The target is a head-tail joining protein from an unclassified Sphingomonas.

Target sequence: MGFPDLRARLIDTTFVRFGEPATWNGIAAPVTIRFGTAGEDQKFSDSSFISQATTIRVRASEVSAPAEGDEVIVQSGPNAGTYRVIGEPTLDTKRVWPCDVKKIA

Starting binder, a 75-residue minibinder: HRNPFLQEFVDVALDLAEEIEKGGDTEKVKRLEERLEIAAKAAGKIDEKTINRIREATRGGKLEEALLAIEEFLN

The two are predicted to dock like this:
């Protein structure tokens, strides 16, 4: 098994181990998301005008085109709530969408 | 597995292996190695054997072995 195939499998394993189930607006099946680390969240609070923002990650295989305004619902656990995608997400080289979100409920 | 430093360790190890596979910009590799050690220390629960296996594999260019070591740790 070569490096790209092992990387893809390992990325899936990280979602299994670190991810949480969520509902993504416009997607019928539940998806798995990963929340960003505390350090990533604090990057967005280094200016007086920056509202607190959270990063979530979702695989392109589950959400093909995340967009500003998409709503993501986490039903339970410490991150339970409703989140809205802010800005325009960009697909990374691992085919994962890192999305900036704001908790709205 | 919800420890943010464990997640950081895994993510950085992946990025390090990928950066080296791509030809390895020296400054990026240095920063990733530094972040790897910080995350490992902060997580507090990562077996030194696992850390060493990943480090030696990436430094030796054995990038599939590095990914397998990370995967074994996660499972």
């Amino acid at each position: 098994m070569g490096f790209p195939d092992l990387r893809a499998r390992l990325i899936d394993t990280t979602f299994v181990r670190f991810g949480e189930p969520a509902t993504w607006n416009g997607i019928a099946a539940p998806v798995t998301i990963r929340f960003g680390t505390a350090g990533e969240d604090q990057k967005f609070s280094d200016s007086s005008f920056i509202s607190q923002a959270t990063t979530i990650r979702v695989r392109a295989s589950e959400v093909s085109a995340p967009a500003e305004g998409d709503e993501v619902i986490v039903q339970s656990g410490p991150n339970a709530g409703t989140y809205r995608v802010i800005g325009e997400p960009t697909l990374d080289t691992k085919r994962v969408w890192p999305c900036d979100v704001k908790k709205i409920a | 597995h919800r420890n943010p430093f464990l997640q950081e360790f895994v993510d950085v190890a992946l990025d390090l292996a990928e950066e080296i596979e791509k030809g390895g910009d020296t400054e990026k590799v240095k920063r990733l190695e530094e972040r790897l050690e910080i995350a490992a220390k902060a997580a507090g629960k990562i077996d030194e054997k696992t850390i060493n296996r990943i480090r030696e594999a990436t430094r030796g260019g054995k990038l599939e072995e590095a990914l397998l070591a990370i995967e074994e740790f996660l499972n």

Nothing here was tested at the bench: the structures are computed models, and every effect on binding is a model's prediction.

The first mutant carried V10Y, on helix 1 of the binder. All told, the V10Y variant is predicted to bind the target far more weakly, so the starting design remained the current lead. V10 rested against the target's F18, and Y10 still did. With the same partner in both models, the likeliest problem is size: tyrosine is much bulkier than valine.

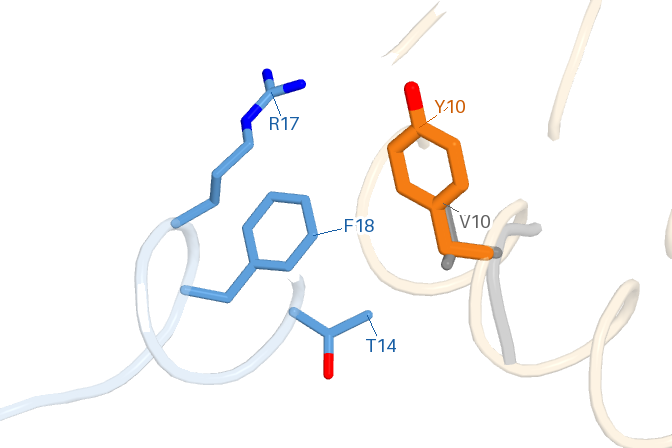
V10Y on the binder, with target residues T14, R17 and F18 in blue, the old side chain in gray and the new one in orange. Throughout, dashed lines are the polar contacts of just the one model drawn; the discussion ignores those that don't recur across predictions.

Next came four swaps together: E18G on helix 1, and L67V, L68I and L74E on helix 4. The model suggests that this set leaves affinity for the target far lower than before, and the starting design stayed in front. In that design, E18 paired with the target's R7 and K94, while the three leucines covered a greasy patch including the target's F3, L6 and F18. The mutant's own pose was too uncertain to read contacts from. Losing one charge and placing another among nonpolar neighbors may both have hurt, but nothing separates the four.

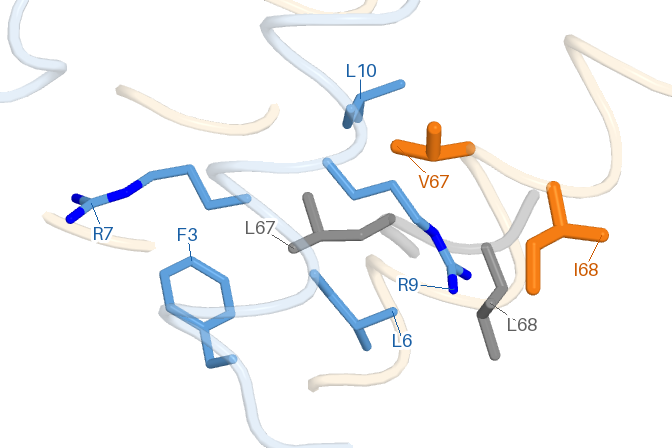
L67V and L68I laid onto the earlier design's pose, near target residues F3, L6, R7, R9 and L10.

Another foursome followed, all on helix 1: V10A, L14I, E18D and E21H. What happens to binding with this set is that it stays about where it was, by prediction, and the lead did not change. A10 mostly lost touch with the target's F18, while I14 kept L10 and added I11. D18 held its salt bridge to the target's R7 but gave up K94 and T93, and H21 still met F3. Small losses and gains may have offset one another.

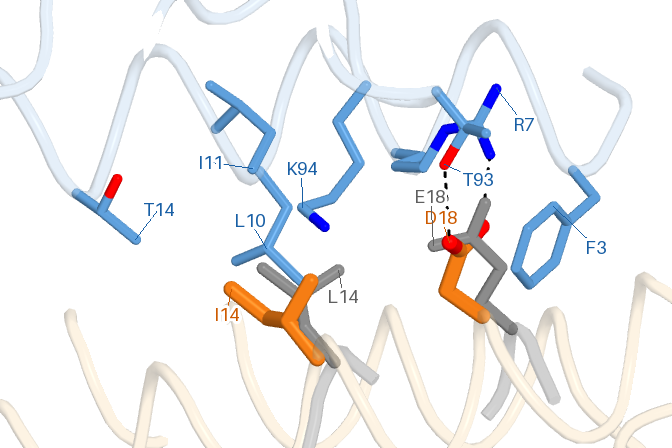
E18D and L14I on the binder, with target residues F3, R7, L10, I11, T14, T93 and K94.

L14D then tested the middle of helix 1 on its own. It appears strongly detrimental to binding in the prediction, and the starting design was kept. L14 had sat against the target's L10. D14 instead formed salt bridges with the target's R7 and K94, though the binder's E18 lost its own link to K94. The probable lesson is that new charge pairs did not repay the loss of a nonpolar side chain here.

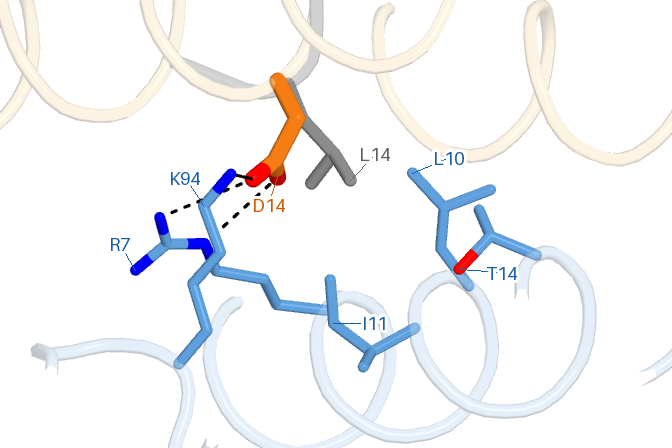
L14D on the binder, with target residues R7, L10, I11, T14 and K94.

The following mutant had one swap, Q7K, near the start of helix 1. All told, the Q7K variant is predicted to bind the target far more weakly, and it was dropped. Q7 touched the target's F18 and hydrogen-bonded to its R34. K7 kept F18 but lost R34, presumably because two positive charges repel.

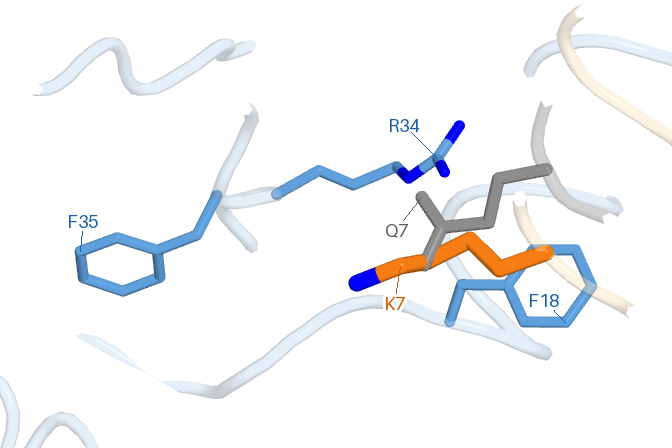
Q7K on the binder, with target residues F18, R34 and F35.

Four swaps came next: R2F in the leading loop, A17G and E18F on helix 1, and E64I on helix 4. The model suggests that together they leave affinity for the target far lower than before; the starting design still led. F2 gained contact with the target's R17 and F18, but G17 nearly lost F3. The new phenylalanine at binder position 18 touched the target's F3, R7 and T93 without the salt bridges E18 had made, and I64 lost a hydrogen bond to the backbone of F3. Extra greasy contact probably did not make up for the lost polar ones, though the blame can't be divided.

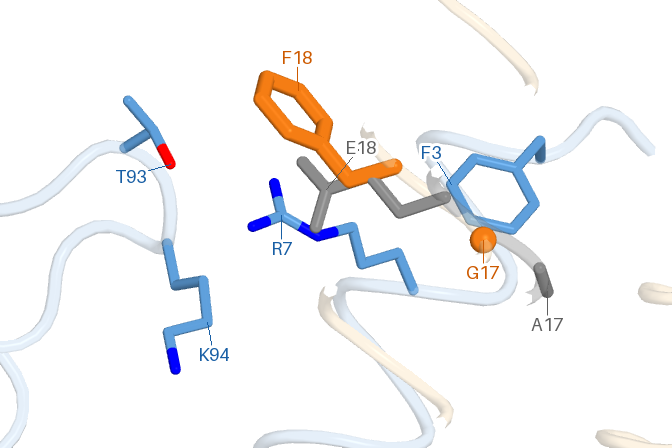
E18F and A17G on the binder, with target residues F3, R7, T93 and K94.

Position 7 came up again, this time as Q7E. What happens to binding with Q7E is that it goes up, according to the model, and this mutant became the current lead. E7 kept its contact with the target's F18 and turned the hydrogen bond to R34 into a salt bridge. The binder's R2 also began hydrogen-bonding to the backbone of the target's F35 and G36. A negative charge facing an arginine is the natural explanation, and it fits the lysine result too.

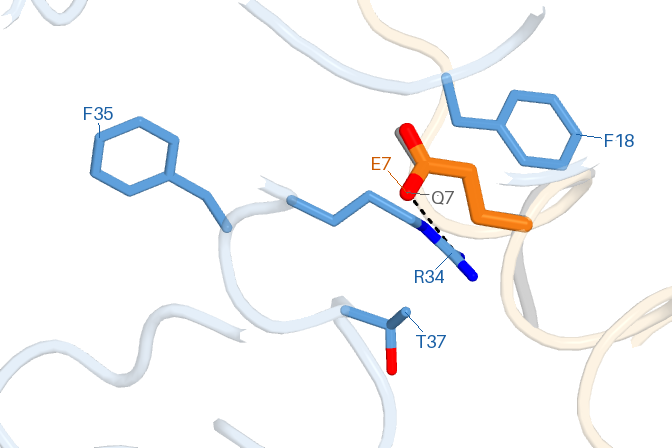
Q7E on the binder, with target residues F18, R34, F35 and T37.

With E7 in place, E71D shortened an acid on helix 4. It appears strongly detrimental to binding, as modelled, so the Q7E design stayed. Surprisingly, D71 kept the salt bridge to the target's R9 and the contact with L10, and even reached L6. A few contacts slipped elsewhere, including the binder's A17 against the target's F3. The contacts don't account for so large a drop.

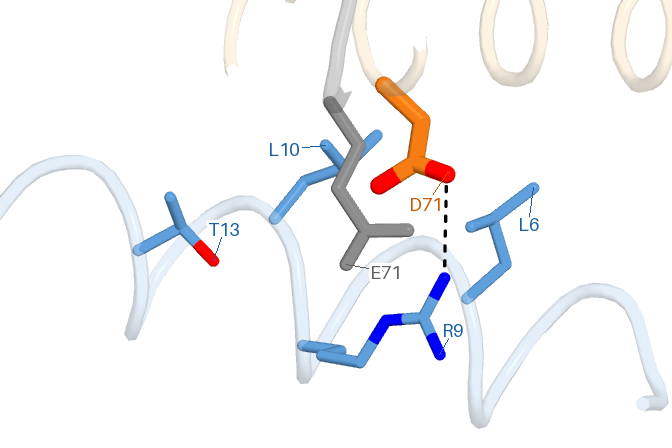
E71D on the binder, with target residues L6, R9, L10 and T13.

V10W put the largest side chain of all at position 10. All told, the V10W variant is predicted to bind the target far more weakly, and the lead was unchanged. W10 touched the target's L10, T14 and F18, where V10 had met only F18. More contact did not help; as with tyrosine, bulk is the likely culprit.

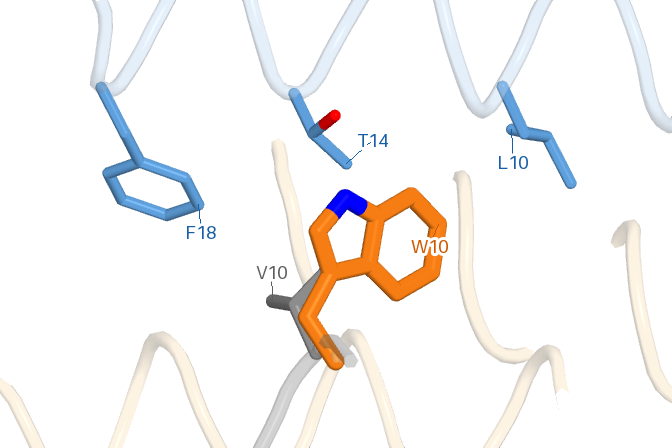
V10W on the binder, with target residues L10, T14 and F18.

F5M changed a residue at the start of helix 1. The model suggests that F5M leaves affinity for the target about where it was, and the Q7E design was carried on. F5 had lain against the target's A38, and M5 made no steady contact. That one small contact probably contributed little.

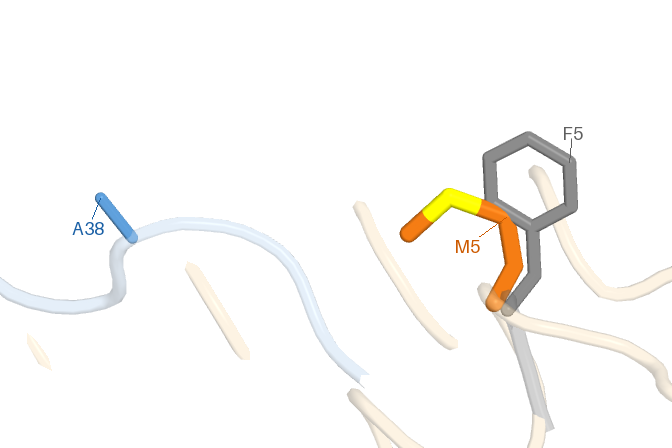
F5M on the binder, with target residue A38.

On helix 4, E64R reversed a charge. What happens to binding with E64R is that it goes down, in the model's estimate, and the swap was not kept. E64 had touched the target's G2, F3 and L6 and hydrogen-bonded to the backbone of F3. R64 gave all that up for a single hydrogen bond to the backbone of M1, which seems a poor trade.

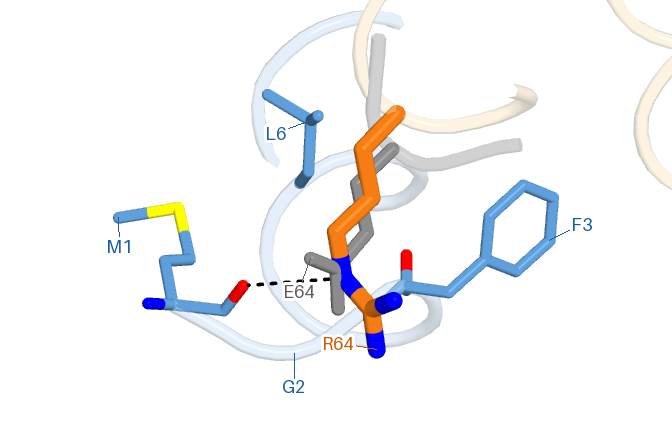
E64R on the binder, with target residues M1, G2, F3 and L6.

E8T was tried on the first turns of helix 1. It appears detrimental to binding, by prediction, leaving the lead as it was. E8 hydrogen-bonded to the target's T37, while the shorter T8 hardly met it. The binder's R2 also let go of the target's F35 and G36, so the loss probably reflects both changes.

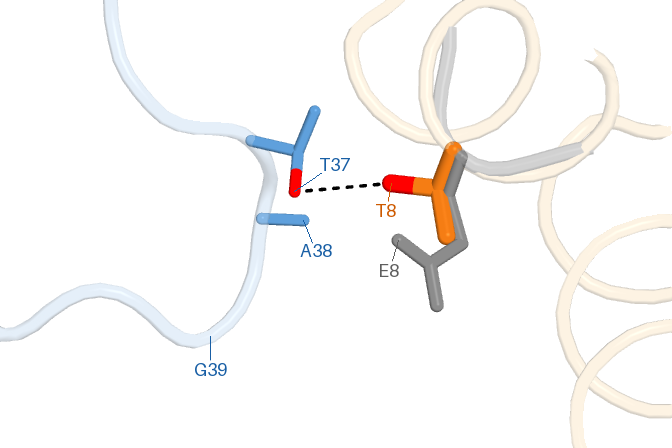
E8T on the binder, with target residues T37, A38 and G39.

Another mutant combined F5Y, E18D and E21N on helix 1 with D47P in a loop. All told, this variant is predicted to bind the target more strongly, and it became the current lead. Y5 still touched the target's A38 and N21 still touched F3. D18 kept R7 but lost its links to K94 and T93, and P47, like D47, touched nothing on the target. The contacts don't explain the gain, and no single swap can claim it.

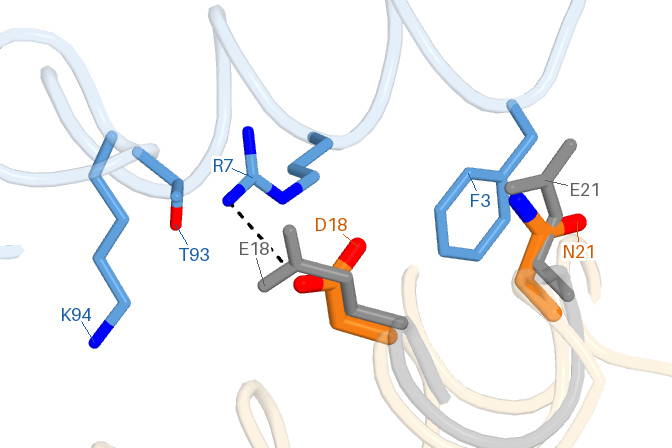
E18D and E21N on the binder, with target residues F3, R7, T93 and K94.

On that new background came L6K, E7K and D15E on helix 1, plus L74V on helix 4. The model suggests that the set leaves affinity for the target far lower than before, so the lead held. Binder L6 had covered the target's F18, E7 had paired with R34, and D15 with K94. The mutant's pose was too unsure to show what replaced them. E7K again set a positive charge toward R34, which likely hurt, but its share is unknown.

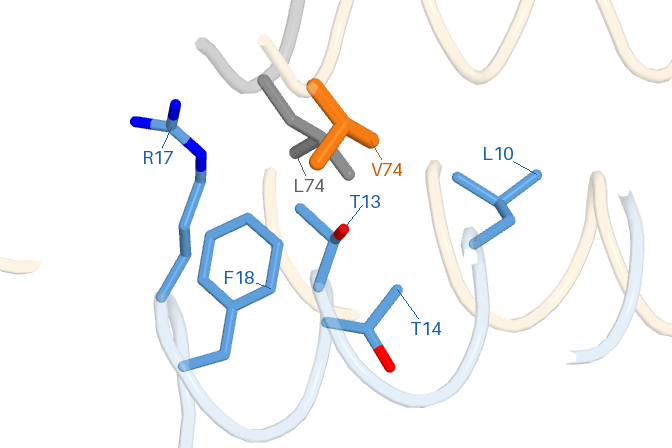
L74V on the binder, with target residues L10, T13, T14, R17 and F18.

The next four were E8D and D11Y on helix 1, R35Q on helix 2 and I70L on helix 4. What happens to binding with this set is that it goes down sharply, the model predicts, and the lead stayed put. D8 kept its hydrogen bond to the target's T37, and L70 still met L10. Y11, however, swapped salt bridges with R34 and R57 for hydrogen bonds to T14 and R34. Losing that negative charge between two arginines is a plausible cause, though not an isolated one.

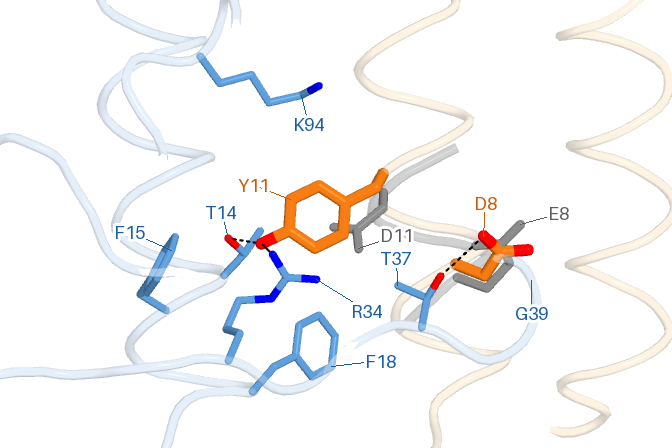
D11Y and E8D on the binder, with target residues T14, F15, F18, R34, T37, G39 and K94.

E37S sat on helix 2, away from the target. It appears inconsequential for binding, as far as the model can tell, and the lead was retained. Neither E37 nor S37 made steady contact with the target, which fits the flat result.

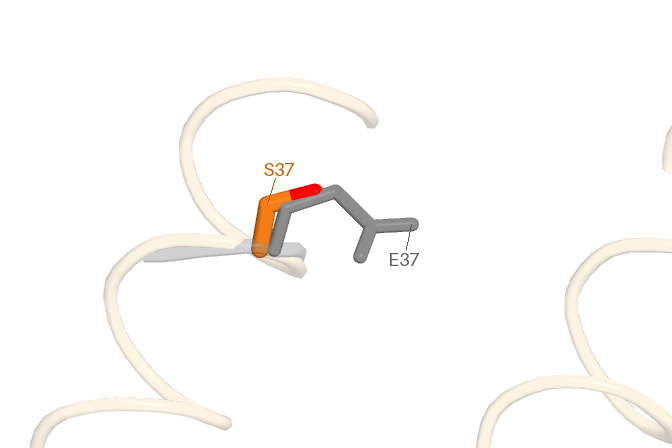
E37S on the binder, with no target residue close enough to be drawn.

Then came R2L in the leading loop, E8P on helix 1, and L63M and L74Q on helix 4. All told, this variant is predicted to bind the target far more weakly, and it was set aside. M63 kept the target's F3, and Q74 kept T13 and its backbone hydrogen bond to R17 but lost F18. L2 and P8 gave up the hydrogen bonds that R2 and E8 had made to the target's F35, G36 and T37. Neither new side chain can replace them, a likely part of the loss.

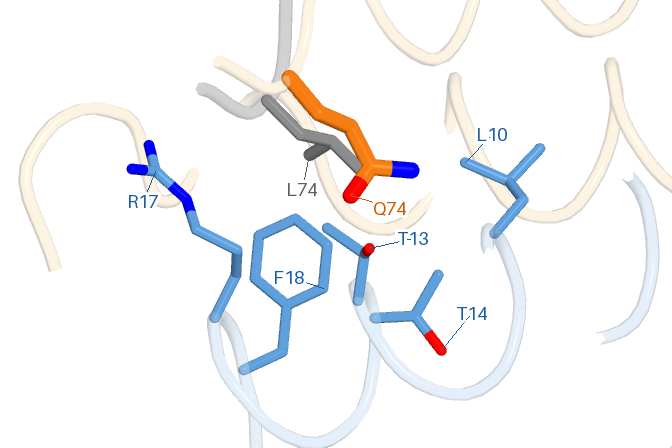
L74Q on the binder, with target residues L10, T13, T14, R17 and F18.

R2N, D15S, E64Y and L68F were tested together, in the leading loop, on helix 1 and, for the last two, on helix 4. The model suggests that they leave affinity for the target far lower than before, with the lead unchanged. Y64 gained the target's G2 and a hydrogen bond to the backbone of F3, and F68 still met L6. But N2 lost F35 and G36, and S15, which has no charge, lost the salt bridge to K94. Those polar losses may outweigh the gains, though the swaps were never separated.

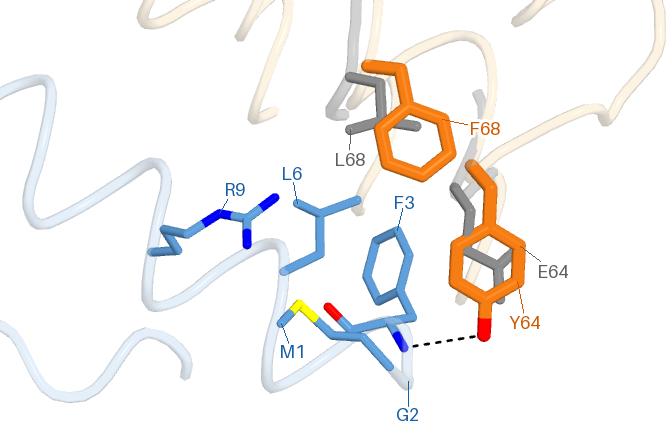
E64Y and L68F on the binder, with target residues M1, G2, F3, L6 and R9.

Last came L14I, alone. What happens to binding with L14I is that it stays about where it was, by the model's reckoning, so it did not displace the lead. I14 kept the target's L10 and K94 and added I11. The two side chains are equally greasy and similar in size, which probably explains the tie.

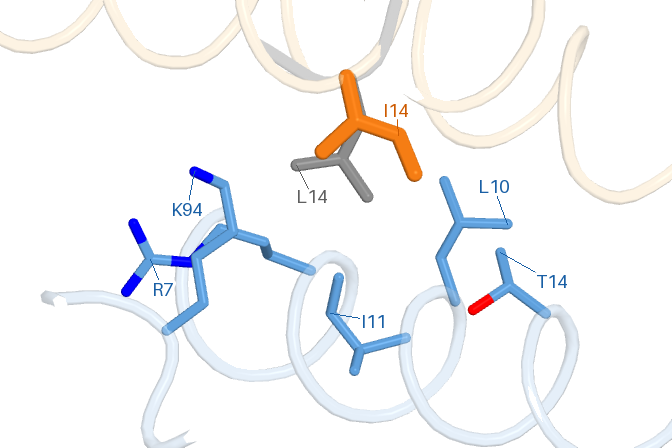
L14I on the binder, with target residues R7, L10, I11, T14 and K94.

The best design overall is therefore the one carrying Q7E, F5Y, E18D, E21N and D47P, predicted to bind better than the start.

Final binder: HRNPYLEEFVDVALDLADEINKGGDTEKVKRLEERLEIAAKAAGKIPEKTINRIREATRGGKLEEALLAIEEFLN

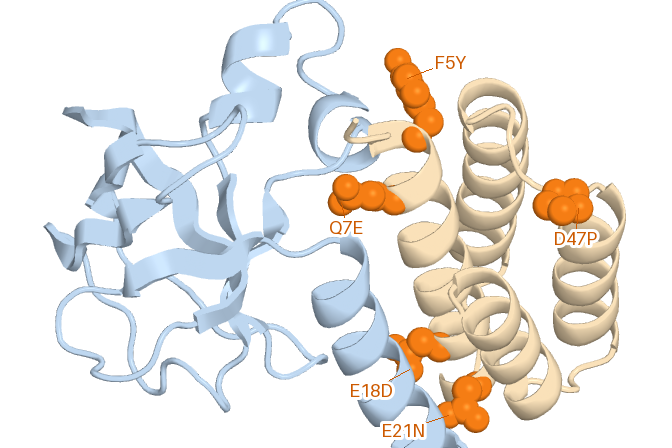
The whole final complex, with the target in pale blue, the binder in pale orange and the side chains that differ from the start as orange spheres.

What does this target seem to want? The predictions favor a binder whose helices 1 and 4 carry the interface, with acids facing the target's arginines and lysine. Position 7 is the clearest case: glutamate beat glutamine, and lysine did badly, opposite R34. D11, between R34 and R57, and D15, beside K94, look worth keeping, though they were changed only in groups. Position 18 tolerated aspartate in two mixed sets. E71 is best left alone, since even aspartate was predicted to be costly.

Between those charges, the target wants modest nonpolar side chains. Position 14 accepted leucine or isoleucine but not aspartate. Position 10 suits valine, while tyrosine and tryptophan fared badly. The leucines at 67, 68 and 74 cover F3, L6 and F18, and every set that altered any of them did poorly, though none was tested alone.

At the edges, E8 should keep its hydrogen bond to T37, and E64 should not become arginine. R2 appears useful for reaching the backbone of F35 and G36, a more tentative point. Above all, the predictions warn against positive charge facing R34, oversized side chains at position 10, and counting contacts as if more were always better.